Mutating an antibody Fv against a winged helix-turn-helix regulator

The target is a winged helix-turn-helix transcriptional regulator from a Vulcanimicrobiota bacterium.

Target sequence: MFGTAGLDSIFSALGDPTRRRMVERLARGPLRISDVAAGFAMSQPAISKHVKILERSGLVRREVVGREHRLRLSPVAMESASSWIERQRGYWTAAFDRLDAYLKPASAKGRRKKWAPTS

Starting heavy and light variable domains, each numbered sequentially: VH: QVQLVQSGAEVKKPGSSVKVSCKASGGSISSLAVSWVRQAPGQGLEWMGWIYPSSGITNYAQKFQGRVIITADESSNTAYMELNSLKSEDTAVYYCAKEVPVPDESDGDDGFADVYIWGQGTMVTVSS VL: DIVLTQTPLSLPVSLGDQASISCRSSQSLLLLLFLNNLHWYLQKPGQSPKLLIYKVSNRLSGVPDRFSGSGSGTDFTLKISRVEAEDLGVYFCSQEGLNGPWTFGAGTKLELK

Predicted starting complex, target first:
């Protein structure tokens, strides 16, 4: 479920400020759609469209608790997007650390130091 | 402009319970979340849980699970926090905090962010 | 839980000094949501905390422009360009984690020398 097409859909869904705010609200835990949509000055069909886009992207799952429908962030989908970003950040940080170590004066004991991953 | 007024200070014995109220004015308690945060004397801030009053959905910090009950009464525009089985370690100022939208142009011209405004706090003292 | 470590815990200043307060999180706040949900509060003696900066660098309306926030990932800074008497008190950073509780730094007391 986390191939290139899945990741493209996730980032496309996050390209909208309304959907980013909805995702922010869901970061604390599952919420009813009315809580996720609170304060937005938009129609019910517009809210429904945003929720559907989030669901289709895999970022959000709908669950039924009693008579109520709640939305929940998908931990796997969120991890997929987050991991991709952290890997890119990690590559940049590691590249800067290698450059920094190369530019610093070497000690008499040599240049090899313990590498620590960054994130 | 939403303002939060909490109930007055309380002195309690160990083993008892306390229920602190948080009344909103200038706006509704019902939209977005209400959180409860406490601060022991000379100590930092500790989140206890939140409620979305419109739906009644709650989330409690693990430390307080089983001892805290957070509720809201939309008709009185008031949220409540009840803490049971009090111990001397529960001596603290208890704050309610209400999410309100504020303008946030970082996401465009008409953007907003949800931020917390805080009540004045309620001192609860637990002593034998 | 995400732990926020503030340094220093006490920051003695003279009025007019620049002040700088650090907050380091135990995990990157750029994780699942591309959001730095890192906020700064000021608590004056006998008062409730007041929000100053939300989402790292955004000043709440009414907060003077001598306050600025910066940082990303795990390292965040609050700066006060010229400390005034009304700025004295305890500063807290806070974060709302994606899967964890709302947590706070231990605080930095900004006080006169």
């Amino acid at each position: 479920m986390f191939g290139t097409a899945g990741l493209d859909s996730i980032f496309s869904a996050l390209g909208d400020p309304t959907r980013r705010r909805m995702v922010e609200r869901l970061a604390r835990g599952p919420l009813r759609i009315s809580d996720v949509a609170a304060g937005f000055a938009m129609s019910q069909p517009a809210i429904s469209k945003h929720v559907k886009i989030l669901e289709r992207s895999g970022l959000v799952r709908r669950e039924v608790v009693g008579r109520e429908h709640r939305l929940r962030l998908s931990p796997v989908a969120m991890e997929s997007a987050s991991s991709w970003i952290e890997r890119q950040r990690g590559y940049w940080t590691a590249a800067f650390d290698r450059l920094d170590a190369y530019l610093k004066p070497a000690s008499a004991k040599g240049r090899r130091k313990k590498w620590a991953p960054t994130s | 402009q939403v303002q939060l007024v909490q109930s007055g200070a309380e002195v309690k014995k160990p083993g008892s319970s306390v229920k602190v109220s948080c009344k909103a004015s200038g706006g509704s308690i019902s939209s977005l979340a209400v959180s409860w945060v406490r601060q022991a004397p000379g100590q930092g801030l500790e989140w206890m849980g939140w409620i979305y009053p419109s739906s009644g959905i709650t989330n409690y910090a693990q430390k307080f699970q089983g001892r805290v009950i957070i509720t809201a009464d939309e008709s009185s525009n008031t949220a409540y926090m009840e803490l049971n089985s009090l111990k001397s370690e529960d001596t603290a100022v208890y704050y309610c905090a209400k999410e309100v939208p504020v303008p946030d142009e970082s996401d465009g011209d008409d953007g907003f962010a949800d931020v917390y405004i805080w009540g004045q706090g309620t001192m609860v003292t637990v002593s034998s | 839980d995400i732990v926020l470590t503030q340094t220093p815990l006490s920051l003695p200043v003279s009025l007019g000094d620049q002040a700088s307060i650090s907050c380091r999180s135990s995990q990157s706040l750029l994780l699942l949501l591309f959001l730095n949900n890192l906020h700064w509060y000021l608590q004056k003696p006998g008062q409730s905390p007041k929000l100053l900066i939300y989402k790292v660098s955004n000043r709440l309306s009414g907060v003077p422009d001598r306050f600025s926030g910066s940082g990303s990932g795990t390292d965040f800074t609050l700066k006060i360009s010229r400390v005034e008497a009304e700025d004295l008190g305890v500063y807290f950073c806070s974060q709302e984690g994606l899967n964890g509780p709302w947590t706070f730094g231990a605080g930095t007391k900004l006080e006169l020398k």

All structures and binding outcomes here are computed predictions rather than measurements.

1. Light L32A leaves predicted affinity about where it was. Light Leu32, in CDR-L1, only grazes target Ser82, and alanine makes no consistent contact. Trimming a side chain that does so little in this pose apparently costs little, and the starting design remains the running best.

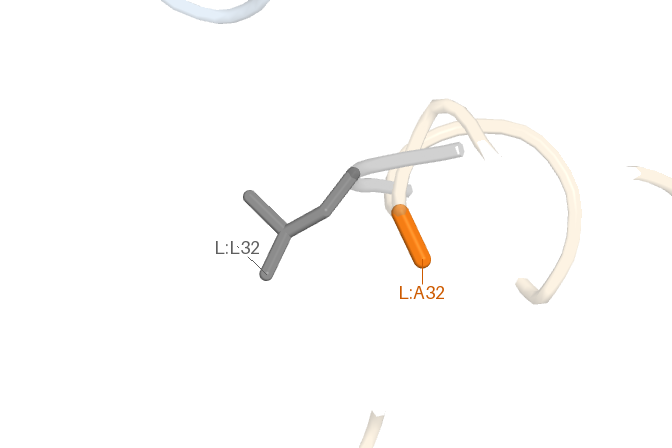
Light L32A, with the old binder overlaid on the new pose, the old side chain gray and the new one orange; target residues, otherwise blue, are too distant to appear. The close-ups each come from a single predicted structure, whose polar contacts are dashed; the text goes by what most predictions agree on, which may be fewer bonds.

2. Heavy Y52F/D107N ranks level with the running best and is not kept. In CDR-H2, Phe52 retains the tyrosine's contacts with target Leu31 and Asp35 and also meets Arg28, suggesting that the ring can do the job without its hydroxyl. In CDR-H3, Asp107 gives up a salt bridge to target Arg20, while the neutral asparagine merely brushes Pro17, Arg20 and Arg21. That bridge seems dispensable, although the two mutations could be offsetting each other.

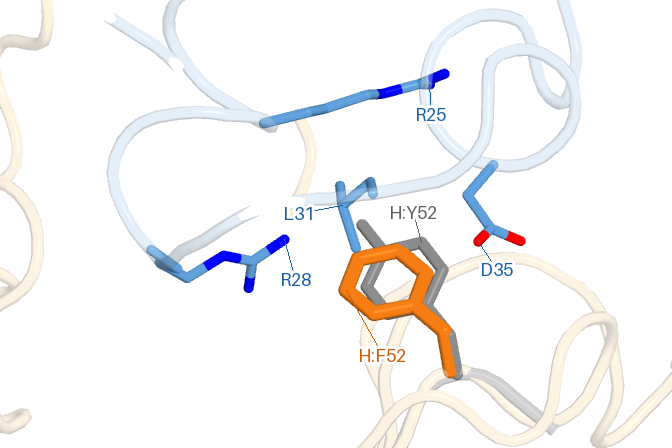
Heavy Y52F beside target Arg25, Arg28, Leu31 and Asp35.

3. Heavy Y52K/S55N is far less likely to bind, by the model, and is dropped. Heavy Tyr52 normally rests against target Leu31 and Asp35, while heavy Ser55 touches Arg32 and hydrogen-bonds to Asp35. Neither replacement can be placed reliably. A flexible, positive lysine is plausibly a poor substitute for a ring among the target's arginines, but its effect cannot be separated from the asparagine's.

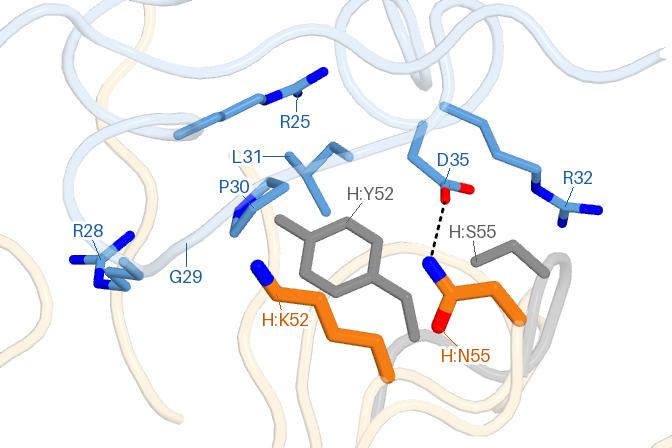
Heavy Y52K/S55N with nearby target residues, including Arg28, Leu31, Arg32 and Asp35.

4. With heavy S30R/light L98F, predicted affinity is higher, and both mutations enter the running best. Light Leu98, in CDR-L3, lies against target Ala27; phenylalanine keeps that contact and reaches Leu73 as well. Heavy position 30 has no lasting contact as either serine or arginine. Broader coverage of a nonpolar patch is the visible explanation, but neither mutation is tested alone, so the credit stays with the pair.

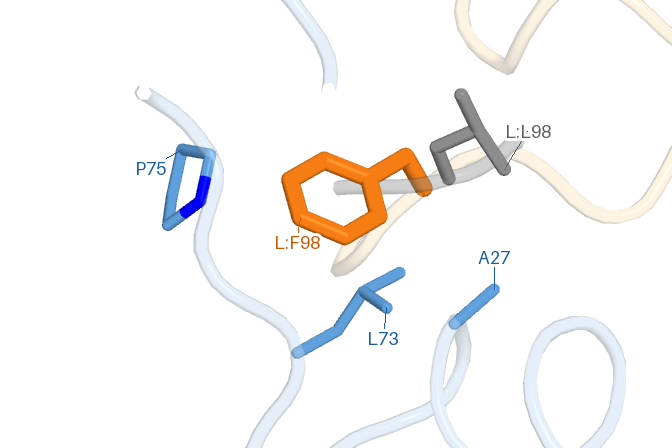
Light L98F beside target Ala27, Leu73 and Pro75.

5. Heavy F112Q makes no appreciable difference to the modelled interaction, so the phenylalanine stays. This CDR-H3 residue has a backbone hydrogen bond with target Arg21, whereas glutamine only skims Arg21 and Phe40. Exchanging a large aromatic group for a polar amide without penalty suggests that the interface depends little on this side chain.

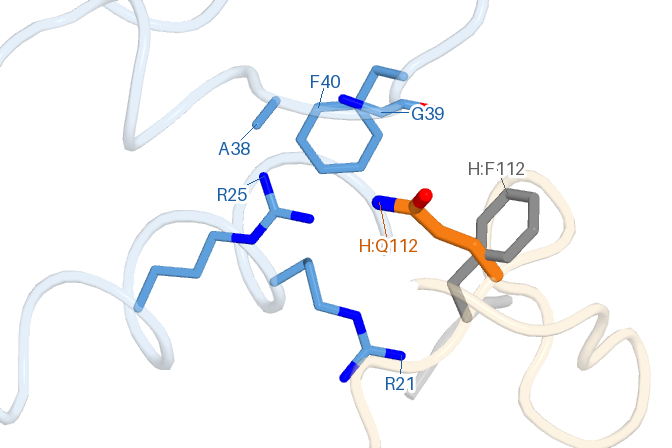
Heavy F112Q with target Arg21, Arg25, Ala38, Gly39 and Phe40.

6. Heavy S31G ranks better and becomes the running best. Serine and glycine at this CDR-H1 position both make only glancing contact with target Ala38. Elsewhere, heavy Ile57 gains contact with target Leu31, heavy Ser54 loses its hydrogen bond to target Asp35, and light Phe34 leaves target Val23. These exchanges do not clearly explain the gain. Glycine allows backbone angles that other residues disfavor, so the loop may settle more comfortably.

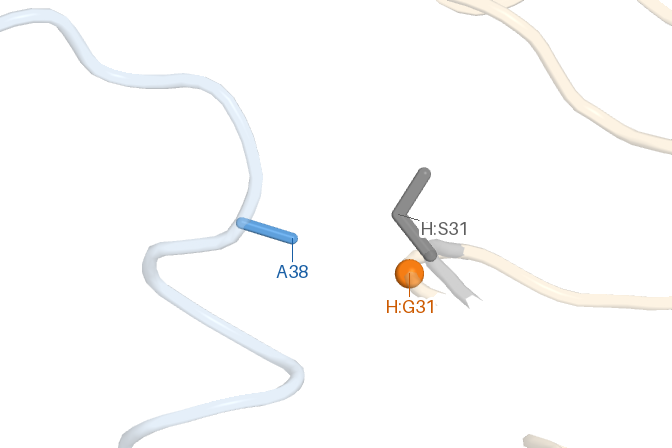
Heavy S31G next to target Ala38.

7. The modelled interaction gets weaker with heavy S55I, which is set aside. Heavy Ser55 touches target Arg32 and hydrogen-bonds to Asp35; isoleucine has no hydroxyl to offer and meets Pro30 instead. The binder moves on the target. Heavy Tyr52 trades target Asp35 for Arg28 and the Arg25 backbone, heavy Ile57 loses target Leu31 and Arg70, and heavy Arg30 approaches the similarly charged target Arg32. A small polar residue at heavy position 55 probably helps keep CDR-H2 seated.

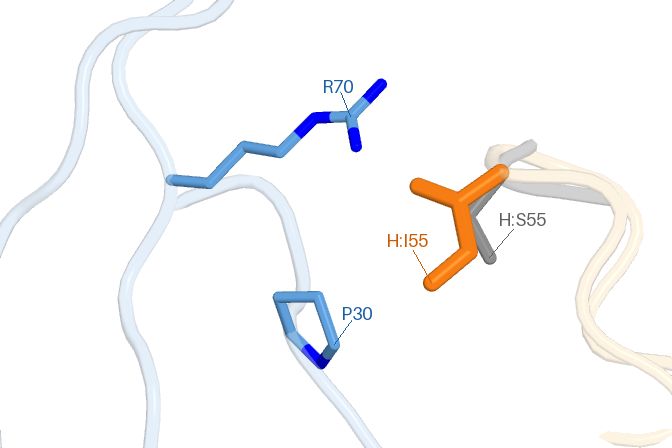
Heavy S55I near target Pro30 and Arg70, with the old binder overlaid on the new pose.

8. Heavy P101I is more likely to bind, by the model, and is carried forward in the running best. Pro101, in CDR-H3, has no regular partner on the target, but isoleucine settles against target Gly39. Glycine leaves its backbone exposed, a surface that a branched nonpolar side chain can cover. Heavy Asp110 also gains packing against target Arg21, while heavy Phe112 loses its backbone hydrogen bond there. The benefit may therefore come from the new contact, from a loop released from proline's constraint, or from both.

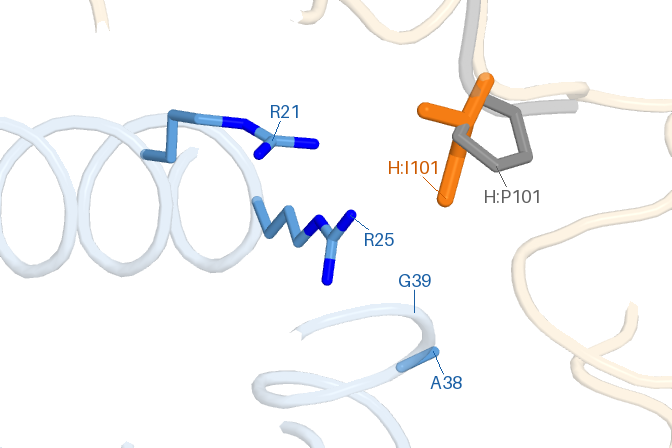
Heavy P101I with target Arg21, Arg25, Ala38 and Gly39.

9. Predicted affinity is lower for light L32Y/F34Y, and neither mutation is kept. In the running best, light Leu32 now sits against target Leu14, Met78 and Ala81, and light Phe34 against Leu14 and Arg20. Tyr32 only brushes target Met78 and Ser82, and Tyr34 scarcely reaches Glu24. Heavy Asp107 regains its bridge to target Arg20, but heavy Gly108 loses its backbone hydrogen bond there. Target Arg21 loses heavy Asp110 and finds the positive light Lys55 nearby. The more polar rings may suit this largely hydrophobic patch poorly, though neither can be blamed individually.

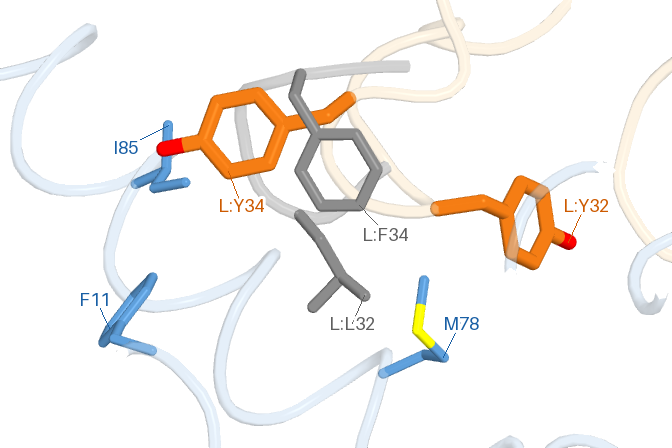
Light L32Y/F34Y with target Phe11, Met78 and Ile85, the old binder overlaid on the new pose.

10. Light L33I ranks about the same, leaving the running best unchanged. Light Leu33 contacts target Ile85, and isoleucine contacts both Ile85 and Phe11. These side chains share size and hydrophobicity and differ in branching, which probably makes them interchangeable here. An added contact does not necessarily improve a candidate.

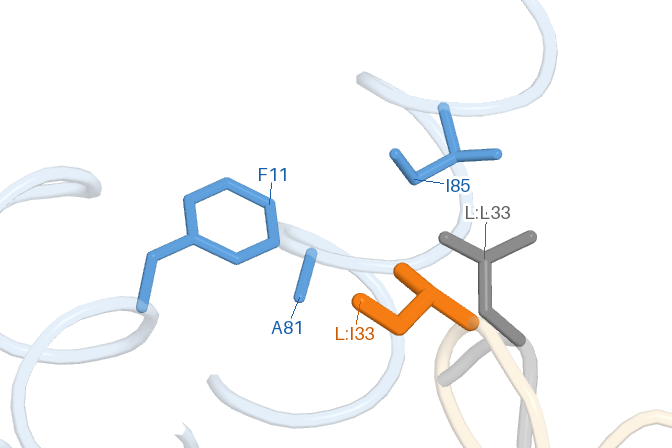
Light L33I beside target Phe11, Ala81 and Ile85.

11. Heavy E99W/light F98Y ranks far worse and is discarded. Heavy Glu99 forms a salt bridge with target Arg28; tryptophan lies against that arginine but cannot balance its charge. Light Tyr98 keeps the phenylalanine's contact with target Ala27 and also touches Leu73. Heavy Tyr52 loses a hydrogen bond to target Arg28, and CDR-L1 exchanges contacts at target Met78 and Leu14 for Ser82 and Glu86. Disruption around Arg28 is the likeliest cause, although the paired mutations leave that unproven.

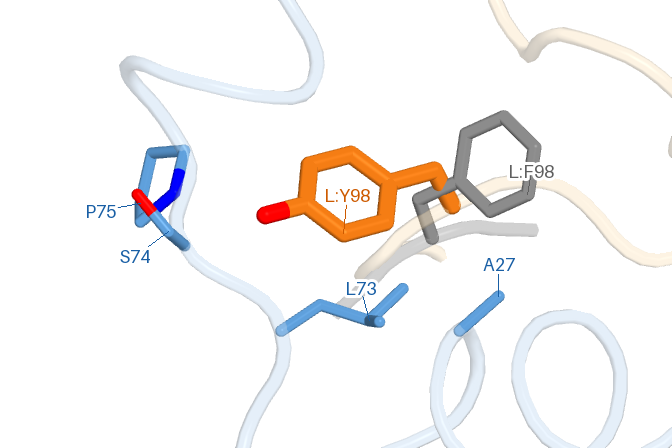
Light F98Y with target Ala27, Leu73, Ser74 and Pro75.

12. Heavy D110W/light L32M weakens the modelled interaction, so the running best stands. Heavy Asp110 lies against target Pro17 and Arg21 and forms a salt bridge with the latter, whereas tryptophan finds no stable partner. Light Met32 keeps target Met78 but swaps Leu14 and Ala81 for Ala27. CDR-H3 reorganizes: Asp107 bridges to target Arg20 and Arg21 and Phe112 regains its backbone bond, while Gly108 and Asp114 lose their links to Arg20 and Arg21, respectively. The replacement contacts apparently fall short, and either mutation could be responsible.

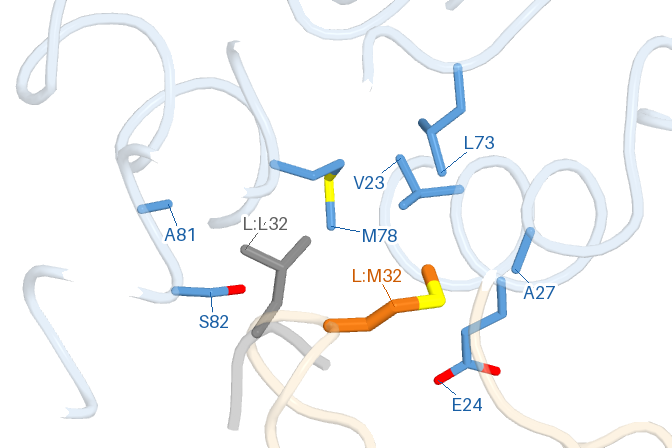
Light L32M among target residues including Ala27, Met78 and Ala81.

13. Heavy D110Y lowers predicted affinity and is not adopted. Tyrosine keeps contact with target Pro17 and adds Thr18, but gives up the aspartate's salt bridge to Arg21. Heavy Phe112 picks up target Arg21 and Phe40, while other contacts lapse, including heavy Gly108's hydrogen bond to target Arg20. This candidate isolates heavy position 110 and agrees with the previous one: a compact acid seems to suit this basic stretch of helix better than a bulky aromatic.

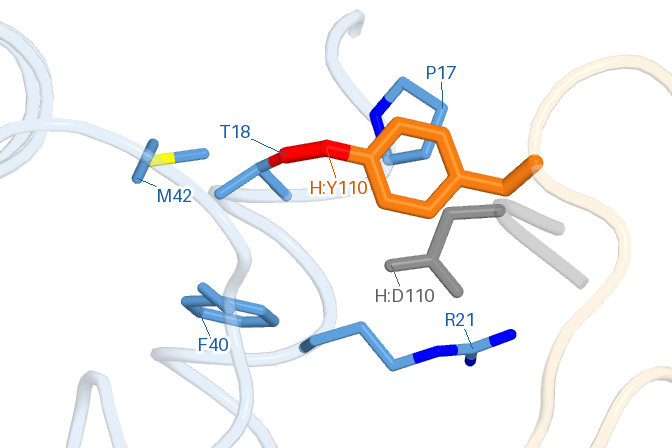
Heavy D110Y with target Pro17, Thr18, Arg21, Phe40 and Met42.

14. With heavy Y52V, the modelled interaction gets far weaker, and tyrosine is retained. Heavy Tyr52 hydrogen-bonds to target Arg28 and rests against Leu31 and Asp35. Valine still touches Arg28 and Leu31, but has neither the hydrogen bond nor the Asp35 contact. The binder repositions, separating heavy Leu32, Trp50 and Ser55 from target Ala38, Leu31 and Arg32, respectively, and bringing heavy Arg30 close to target Arg32. Since phenylalanine is tolerated in candidate 2, the missing ring probably matters more than the missing hydroxyl.

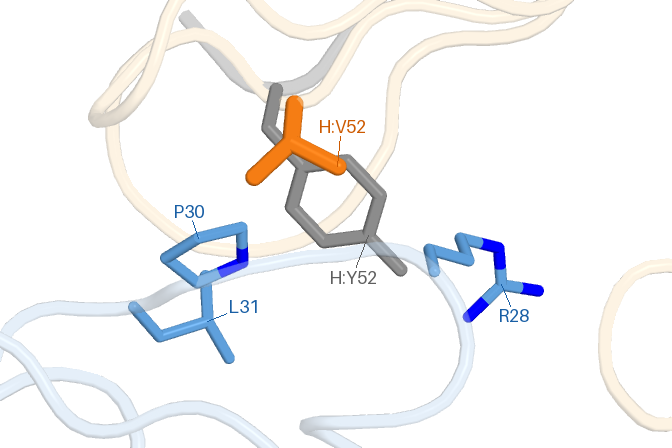
Heavy Y52V near target Arg28, Pro30 and Leu31, with the old binder overlaid on the new pose.

15. Light F34W is about as likely to bind as the running best, by the model, and is not carried forward. Tryptophan preserves the phenylalanine's contacts with target Leu14 and Arg20, extends to Val23 and Glu24, and hydrogen-bonds to Glu24. Light Leu33 gains target Ala81 and Ser82, but light Leu31 loses Met78 and light Leu32 loses Leu14 and Ala81. The larger ring seems to redistribute the loop's contacts without a net benefit.

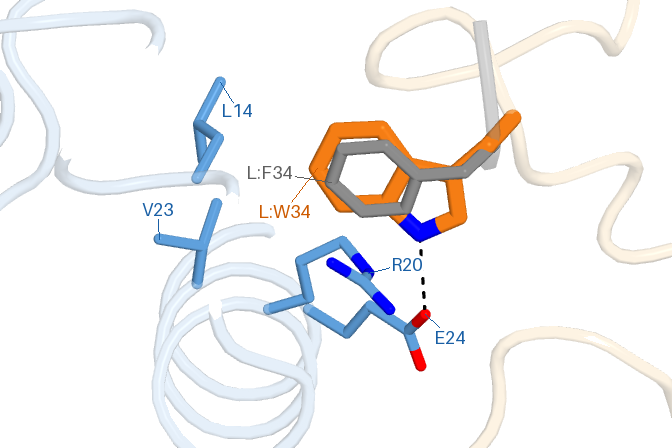
Light F34W beside target Leu14, Arg20, Val23 and Glu24.

16. Predicted affinity holds roughly steady with light F34L, and the running best keeps phenylalanine. The smaller leucine only grazes target Leu14 and Arg20, where the ring fits closely. Taken with the tryptophan result, this suggests that light position 34 accepts hydrophobic side chains of quite different sizes.

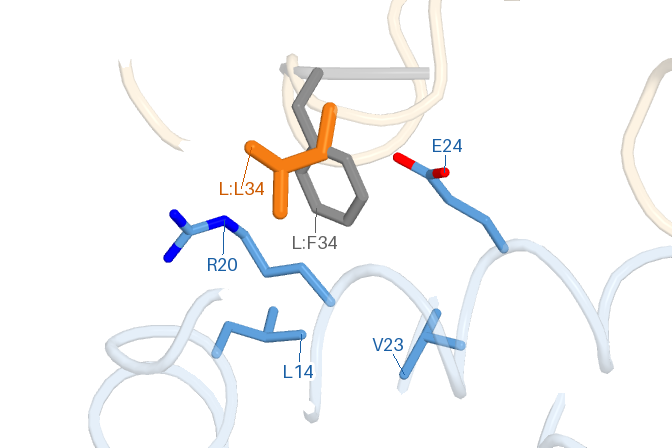
Light F34L with target Leu14, Arg20, Val23 and Glu24.

17. Light L32I brings no real change in rank and is not kept. The leucine's contacts with target Leu14, Met78 and Ala81 disappear, isoleucine forms no persistent ones, and light Leu33 loses target Ile85. The contacts do not explain why this costs so little; the exact packing of CDR-L1 may simply be loosely determined.

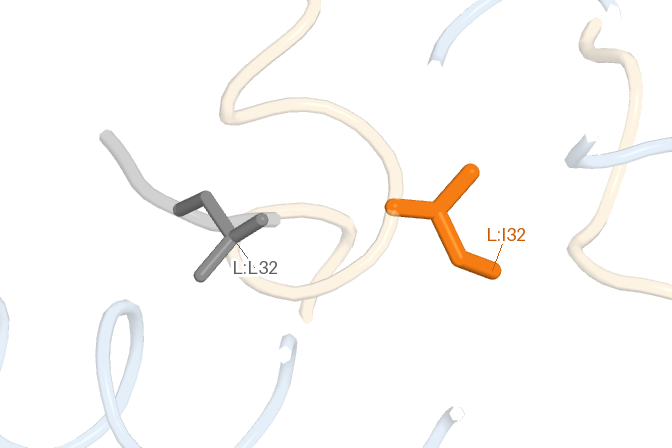
Light L32I, with the old binder overlaid on the new pose and no target residue near enough to show.

The best design overall is candidate 8, which carries heavy S30R/S31G/P101I and light L98F. It ranks far better than the starting design, and its interface is predicted with moderate confidence.

Final sequence: VH: QVQLVQSGAEVKKPGSSVKVSCKASGGSIRGLAVSWVRQAPGQGLEWMGWIYPSSGITNYAQKFQGRVIITADESSNTAYMELNSLKSEDTAVYYCAKEVIVPDESDGDDGFADVYIWGQGTMVTVSS VL: DIVLTQTPLSLPVSLGDQASISCRSSQSLLLLLFLNNLHWYLQKPGQSPKLLIYKVSNRLSGVPDRFSGSGSGTDFTLKISRVEAEDLGVYFCSQEGFNGPWTFGAGTKLELK

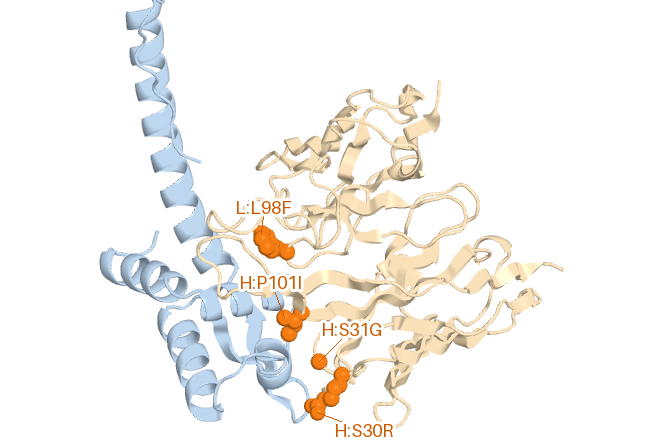
The whole final complex, with the target pale blue, the binder pale orange and the side chains that differ from the start as orange spheres.

The predictions favor a binder that holds CDR-H2 against target Arg28, Leu31, Arg32 and Asp35. That calls for an aromatic ring at heavy position 52, either tyrosine or apparently phenylalanine, and a small hydrogen-bonding residue such as serine at heavy 55. Heavy Trp50 and Ile57 add packing around target Leu31, though neither is tested by mutation.

They also favor acids facing the target's arginines. Heavy Glu99 and light Glu96 pair with Arg28, heavy Asp110 with Arg21, and heavy Asp114 with Arg21 and Arg25. The evidence is most direct for Asp110, comes from a paired mutation for Glu99, and rests on modelled contacts alone for the others. Placement seems to matter, since heavy Asp107 appears replaceable.

Around these polar contacts, the preferred design has isoleucine at heavy 101 over target Gly39, glycine at heavy 31, and phenylalanine at light 98 over target Ala27, the last supported only together with heavy Arg30. Light positions 32 to 34 face a mostly nonpolar surface and tolerate several hydrophobic substitutions without gaining from them. The predictions argue against removing the ring at heavy 52, putting a branched hydrophobe at heavy 55, replacing the acid at heavy 110 or probably heavy 99 with a large aromatic, and placing tyrosines at light 32 and 34 together.